A nanobody against a Pontibacter CHRD domain-containing protein

The starting design is a 116-residue nanobody that sits against a patch made mostly of loops on a CHRD domain-containing protein from Pontibacter, using CDR2, CDR3 and part of its framework.

Target sequence: MNVKKSLRTHNLLLAVLMLLGTVFMTSCEKDDIDLGDLLKDDNSWKGVQLKGANEVPAVDSDGYGLLNAHYNSKTKMLKYDFVWTLGNPSDTTVAMHFHGPATPTMSAGVKRPVTGFAANSSGGSHSGAVGPLSDDEEKQLLNGLWYFNIHSKTHPSGELRGNLLKK

Starting nanobody: EVQLVESGGGLVQAGGSLRLSCAASGSISNFLSIGWYRQAPGKQRVVVASITRGGLPNYSNSVKGRFTISRDNAKNTVYLQMNSLKPEDTAVYYCWLKDEGFVLYWGQGTQVTVSS

The two are predicted to dock like this:
């Protein structure tokens, strides 16, 4: 009587975790990230949840994603990897952006478009980098005022959002 | 700056209907998304319906099949037809718009109260 739809969420979570691990390993091989950079400061965000509840206004979506990001203060580059699934499998992904400056309750304009993802899909994985950031952009990012989101055909102003909060 | 004025709220018995209107002071044809959110006392704001520039609607699960969003670009007006109302639908209803720069506009809200 209380057994509801848990098998769908477990399968999605397992798929997301597997994809995230694969993407992270590939990104490390392609980039000049070393262990020293990861240990030096609070410039990393791991396991940032991408959810409709984080949009402004909040979006009722069954979609989900996980984002890892690292900012290299020497190169001024923000590297990222993520997996995502839109709430409706018939929907399509139309854009992905870093936005700011915004607190978790605010909406803001685009700081960096993210390109190269599998357009017109309802999910997948992707990695890359944006930058170099200006001094003002770095200040915003490190003060927790940037967020990442994914836009869909049914939610062109945003469907899944994760905030890069100050630690 | 776009200003939004909601109307059509009120007190209605469960099972009844209301139609909300949102009049915009300027053109709504260029906005990325237009919608309605509601806020019940002590709860967070949640989107109940949205409609794209091309007229594609989306609804939260709690209102699917009962609410219908529409837009009239010539009148710069957005509507929410609310049927089969439940006490759980009691809230202040706000329309909202996001422009192409992702600036969010919303109005002052209209109260909807559904009595059992």
């Amino acid at each position: 009587m209380n057994v509801k739809k848990s098998l769908r969420t477990h399968n999605l979570l397992l798929a997301v975790l597997m994809l995230l691990g694969t993407v992270f390993m590939t990104s490390c091989e392609k980039d000049d990230i070393d262990l020293g950079d990861l240990l030096k400061d609070d410039n990393s965000w791991k396991g940032v949840q991408l959810k409709g509840a984080n949009e402004v206004p909040a979006v009722d979506s069954d979609g989900y994603g996980l984002l890892n990001a690292h900012y290299n203060s020497k190169t001024k580059m923000l590297k990222y990897d993520f997996v995502w699934t839109l709430g409706n499998p018939s929907d399509t992904t139309v854009a992905m952006h870093f936005h700011g400056p915004a607190t978790p309750t605010m909406s803001a304009g685009v700081k960096r478009p993210v390109t190269g993802f599998a357009a017109n899909s309802s999910g997948g994985s992707h990695s890359g980098a944006v930058g170099p950031l200006s001094d003002d952009e770095e200040k915003q990012l490190l003060n927790g005022l940037w967020y990442f989101n994914i836009h869909s055909k049914t939610h062109p102003s945003g469907e899944l959002r994760g905030n890069l909060l100050k630690k | 700056e776009v200003q939004l004025v909601e109307s059509g709220g009120g007190l209605v018995q469960a099972g009844g209907s209301l139609r909300l209107s949102c009049a915009a002071s300027g053109s709504i044809s260029n906005f990325l998304s237009i919608g309605w959110y509601r806020q019940a006392p002590g709860k967070q704001r949640v989107v109940v319906a949205s409609i794209t520039r091309g007229g594609l609607p989306n609804y939260s699960n709690s209102v699917k099949g009962r609410f219908t969003i529409s837009r009239d670009n010539a009148k710069n007006t957005v509507y929410l037809q609310m049927n089969s109302l439940k006490p759980e639908d009691t809230a202040v209803y706000y329309c909202w718009l996001k422009d192409e720069g992702f600036v969010l506009y919303w109005g002052q809200g209209t109260q909807v109260t559904v009595s059992s």

Numbering is sequential along each chain and follows no antibody scheme. All structures here are computed, and each verdict on binding is a prediction drawn from the modelled interface, with nothing measured.

On one side, the nanobody gathers Y37, V47, W96 and L104 around target P57, while its S60 and N61 meet target D60. From CDR2, T52, L56 and N58 lie along the target loop running from T154 to P156. In CDR3, K98 hydrogen bonds to target S107 and to the backbone of V56 and S157. Nanobody F102 rests against the target's strand histidines H97, H99 and H151, along with V110 and S157.

The first design carries N58S in CDR2, which is expected to help a great deal. The asparagine lies against target H155 and hydrogen bonds to it, whereas the serine only grazes T154 and H155. Nanobody K98 also loses its bond to the backbone of target S157. These losses do not explain the gain, though a smaller side chain may be easier to fit beside the loop. This design becomes the parent sequence, the one on which further edits are made.

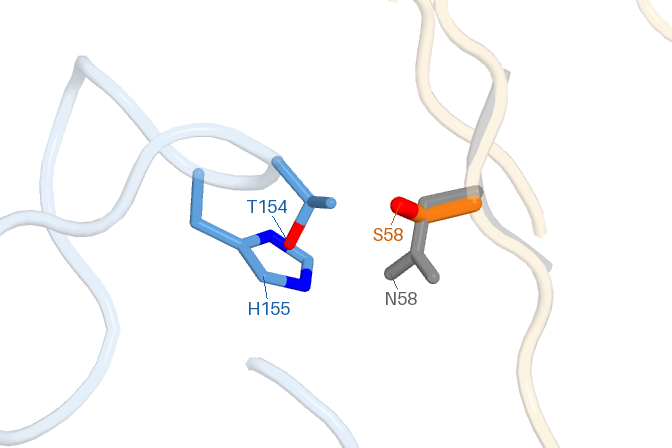
N58S beside target T154 and H155, with the old side chain in gray, the new one in orange and target residues in blue. Each close-up shows one of several predicted models, with close polar atoms joined by dashes; the text goes by what most predictions agree on, which may be fewer bonds.

S50V, also in CDR2, is expected to hurt badly. The serine makes only glancing contact with target T154 and H155, yet with valine there is no reliable placement of the nanobody. A branched, nonpolar side chain may crowd this spot or disturb CDR2. The parent sequence keeps S50.

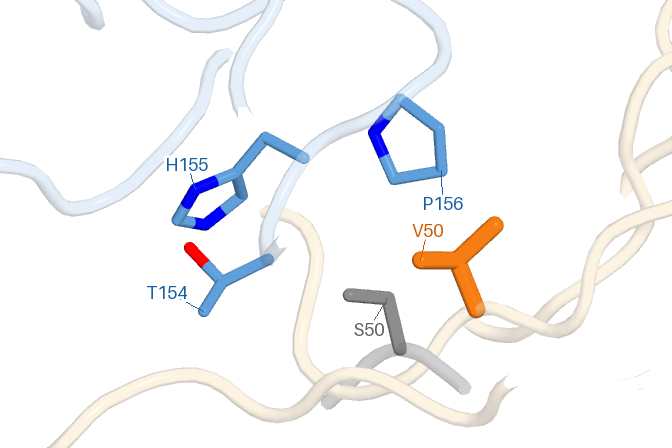
S50V with target T154, H155 and P156.

In CDR3, F102S is expected to hurt severely. In the parent sequence the ring lies against target H99, V110, H151 and S157, and the residue makes a backbone hydrogen bond with target S107. The serine design has no dependable pose, probably because so small a side chain leaves that broad surface uncovered. The edit is dropped.

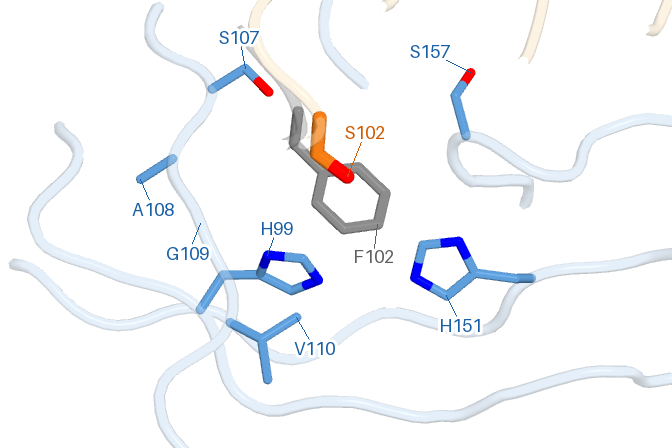
F102S laid onto the parent's pose, with target H99, S107, V110, H151 and S157.

The next design, W96S, is also expected to hurt greatly. This CDR3 tryptophan rests on target P57, and aromatic faces generally pair well with proline rings. Serine offers no comparable surface, which may be why the modelled complex becomes uncertain. W96 stays.

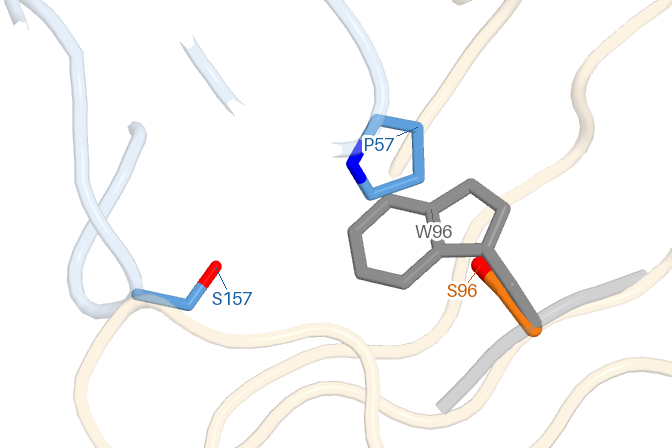
W96S laid onto the parent's pose, with target P57 and S157.

With F102P, the edit is expected to hurt heavily and is set aside. No convincing bound arrangement emerges. Like serine, proline removes the aromatic ring that covers the target's histidines and V110, and it may also bend CDR3 by restricting the backbone.

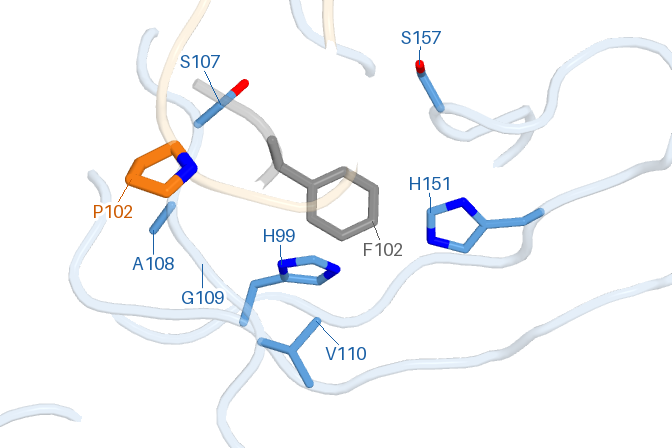
F102P with target H99, S107 to V110, H151 and S157.

F102R is expected to hurt by a wide margin too, and the parent sequence is unchanged. Arginine is long enough to reach the surface that phenylalanine covers, but the nanobody's position is again unresolved. Size alone seems insufficient, and a flat, neutral ring probably suits target H99, V110 and H151 better than a flexible, charged chain.

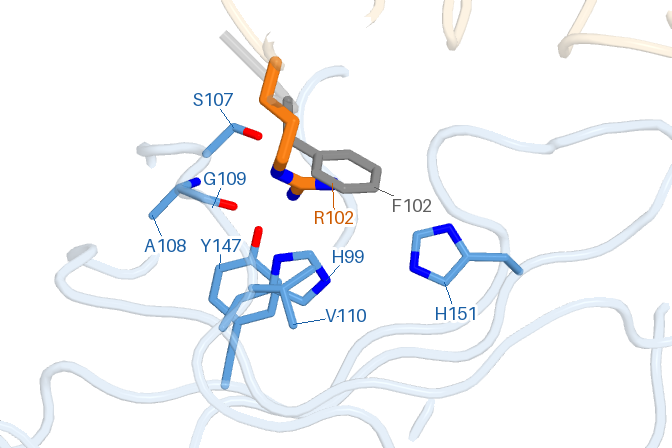
F102R laid onto the parent's pose, with target H99, V110, Y147 and H151.

Exchanging one aromatic for another, W96Y is expected to hurt sharply. The tryptophan's contact with target P57 gives way to a complex that cannot be modelled with confidence, so W96 is retained. Taken with the serine result, this suggests that the size or shape of the indole matters, either for covering the proline or for supporting neighbouring nanobody side chains.

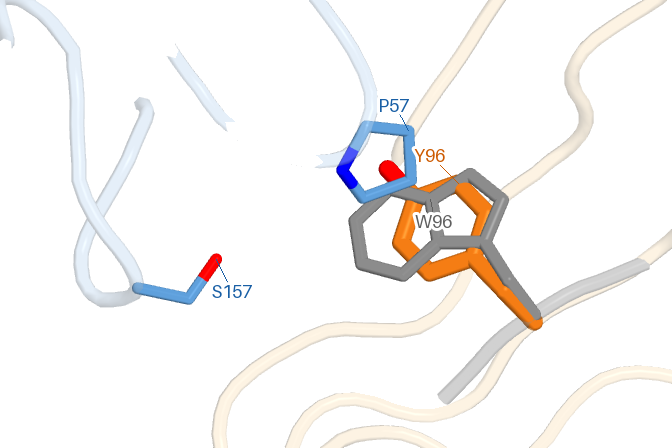
W96Y laid onto the parent's pose, with target P57 and S157.

Back in CDR2, T52D is expected to hurt a great deal and is not kept. Threonine fits against target T154 and P156, while the aspartate design has no trustworthy pose. Aspartate lacks the methyl group and brings a charge that could be costly to bury against those residues.

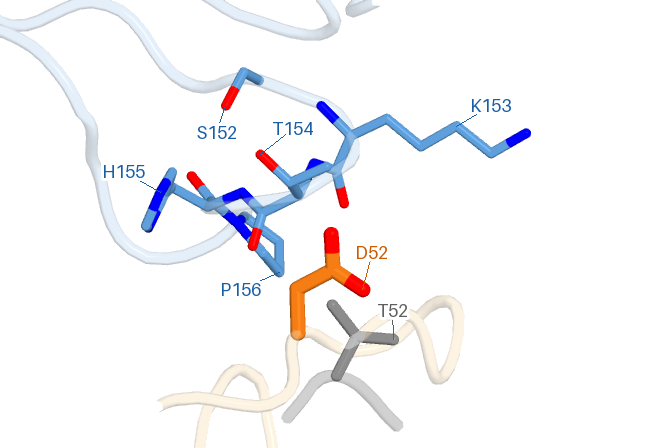
T52D laid onto the parent's pose, with target S152 to P156.

At the same position, T52I is expected to hurt, though less severely. The nanobody adopts a different pose, in which isoleucine meets target Y64, V83, W84 and T85 in place of T154 and P156. Since both a charged and a larger nonpolar replacement fare worse, the original site appears to suit something compact and neutral. T52 remains in the parent sequence.

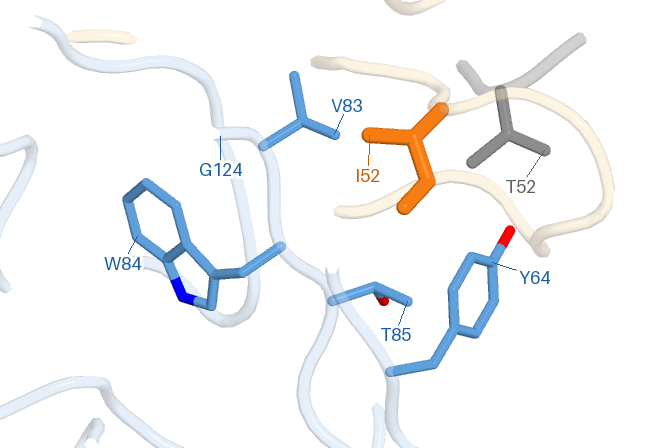
T52I with the parent laid onto the variant's pose, beside target Y64, V83, W84 and T85.

The design with F102Y comes next, and this edit is expected to help. Tyrosine preserves the contacts with target H99, V110, H151 and S157 and the backbone hydrogen bond with S107, and it also reaches G109. Elsewhere, nanobody L32 comes against target S157, and nanobody T52 loses contact with target T154. Unlike serine, proline and arginine, tyrosine retains the aromatic ring and extends it a little, a plausible source of the gain, although no hydrogen bond appears for its hydroxyl. F102Y joins N58S in the parent sequence.

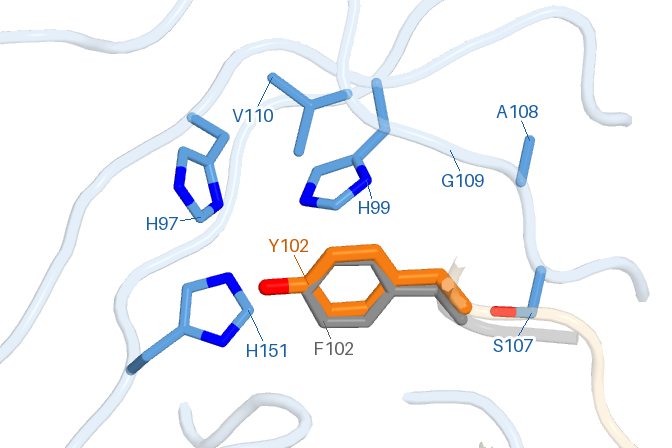
F102Y with target H97, H99, S107 to V110 and H151.

L56S in CDR2 is expected to hurt markedly. The leucine now lies against target K153 and T154, and with serine the pose is in doubt. Leucine probably covers the nonpolar parts of those side chains, which a short, polar residue could not do. The leucine is kept.

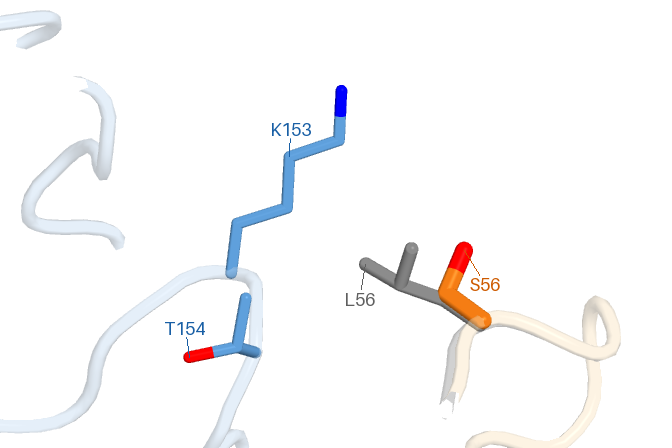
L56S laid onto the parent's pose, with target K153 and T154.

Over in CDR1, L32Y is expected to hurt badly and is discarded. Leucine touches target S157, while the tyrosine design yields no reliable complex. The larger, more rigid ring may not fit there, although this contact alone does not establish the cause.

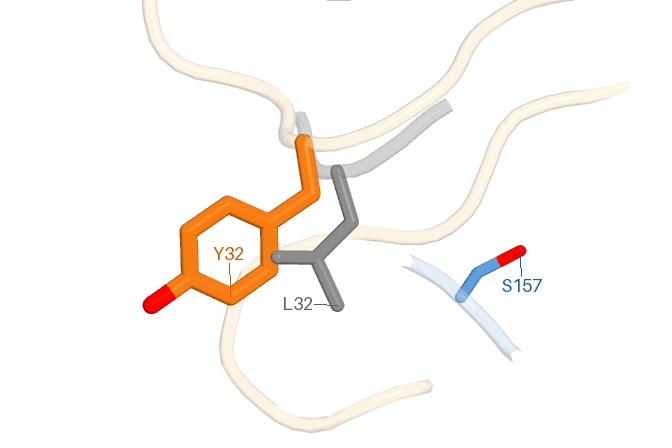
L32Y with target S157.

One residue along, S33N is expected to make little difference. Serine just brushes target P156 and S157. Asparagine presses against both and hydrogen bonds to the side chain and backbone of S157, and nanobody T52 regains target T154. The added contacts bring no clear predicted benefit, perhaps because the bonds only repay the cost of fixing the amide in place and stripping its water. The parent sequence stays as it is.

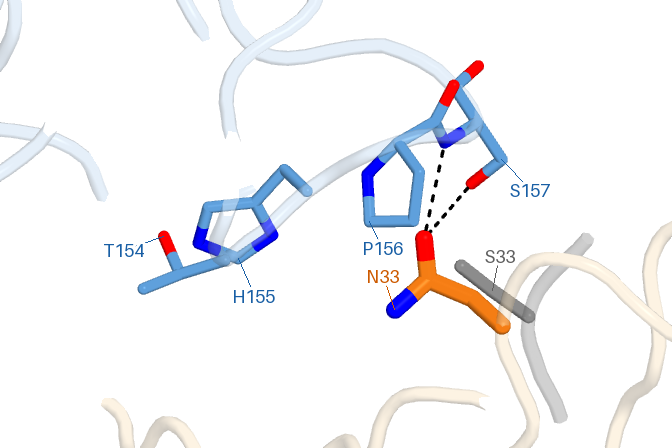
S33N with target T154 to S157.

S33T, at the same site, is expected to help. In place of serine's faint contact with target P156 and S157, threonine makes a hydrogen bond to S157. Its branched side chain has less freedom than serine or asparagine, so it may present a polar group at lower cost. The edit is carried forward with N58S and F102Y.

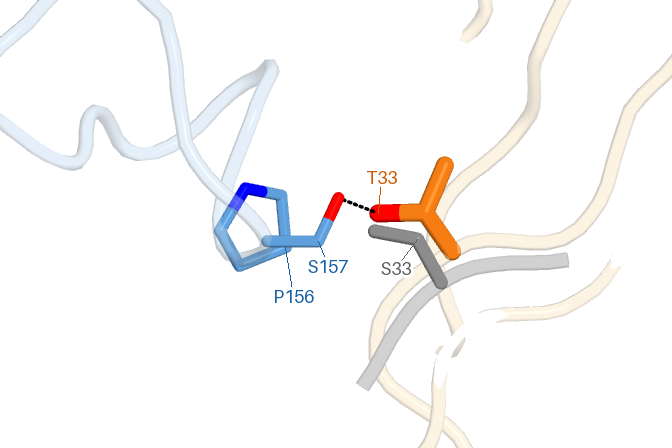
S33T with target P156 and S157.

In CDR3, L104N is expected to help, and it enters the parent sequence. Leucine leans on target P57, whereas asparagine hydrogen bonds to the backbone of target V56. The framework contacts shift as well: nanobody Y37 gains a bond to the backbone of target A58, and nanobody W106 meets P57. Nanobody V47 moves from target P57 and A58 to D60, which nanobody S60 no longer touches. The benefit may come from pairing with the target loop's backbone while aromatic residues keep its proline covered.

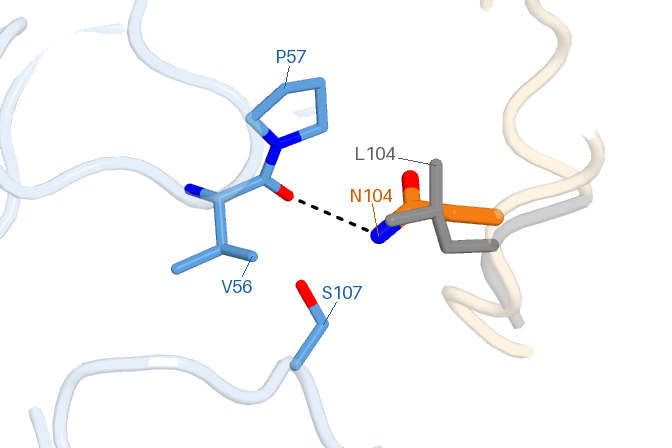
L104N with target V56, P57 and S107.

K98A, also in CDR3, is expected to hurt severely and is not adopted. The lysine links three target loops, hydrogen bonding to the V56 backbone and to S107 while lying against S157. Alanine has neither the reach nor the amino group to do this, a likely reason that the design has no well-defined pose.

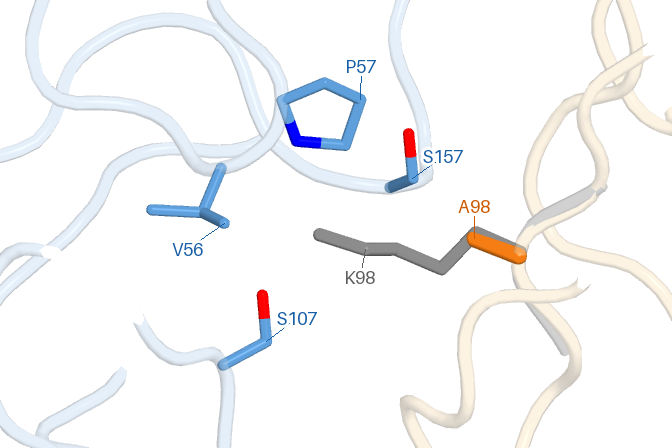
K98A laid onto the parent's pose, with target V56, P57, S107 and S157.

The best design overall is S33T+N58S+F102Y+L104N. Together these edits are expected to help greatly relative to the start, and the interface is modelled with confidence.

Final nanobody: EVQLVESGGGLVQAGGSLRLSCAASGSISNFLTIGWYRQAPGKQRVVVASITRGGLPSYSNSVKGRFTISRDNAKNTVYLQMNSLKPEDTAVYYCWLKDEGYVNYWGQGTQVTVSS

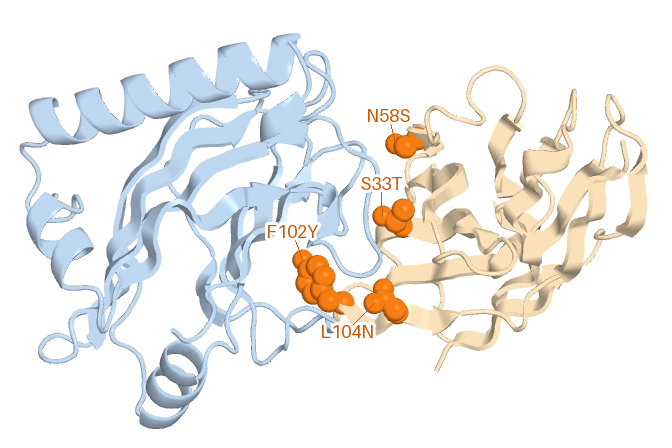
The whole final complex, with the target in pale blue, the nanobody in pale orange and the side chains of S33T+N58S+F102Y+L104N as orange spheres.

Against this target, the predictions favor a binder anchored by CDR3. They call for an aromatic ring at 102, preferably tyrosine, over target H99, V110 and H151, a tryptophan at 96 on target P57, and a lysine at 98 reaching between the target's loops. Asparagine is preferred to leucine at 104, where it bonds to the target backbone while framework Y37 and W106 help cover the proline.

Along the target loop from K153 to S157, the predictions favor leucines at nanobody positions 32 and 56 and small hydroxyl side chains elsewhere: threonine at 33 and 52, and serine at 50 and 58. They argue against losing the aromatic ring at 102, shrinking 56, 96 or 98, adding bulk at 32, 50 or 52, and placing a negative charge at 52. Extra hydrogen bonds alone are a poor guide along this loop, where predicted binding seems to depend more on how well each side chain fits.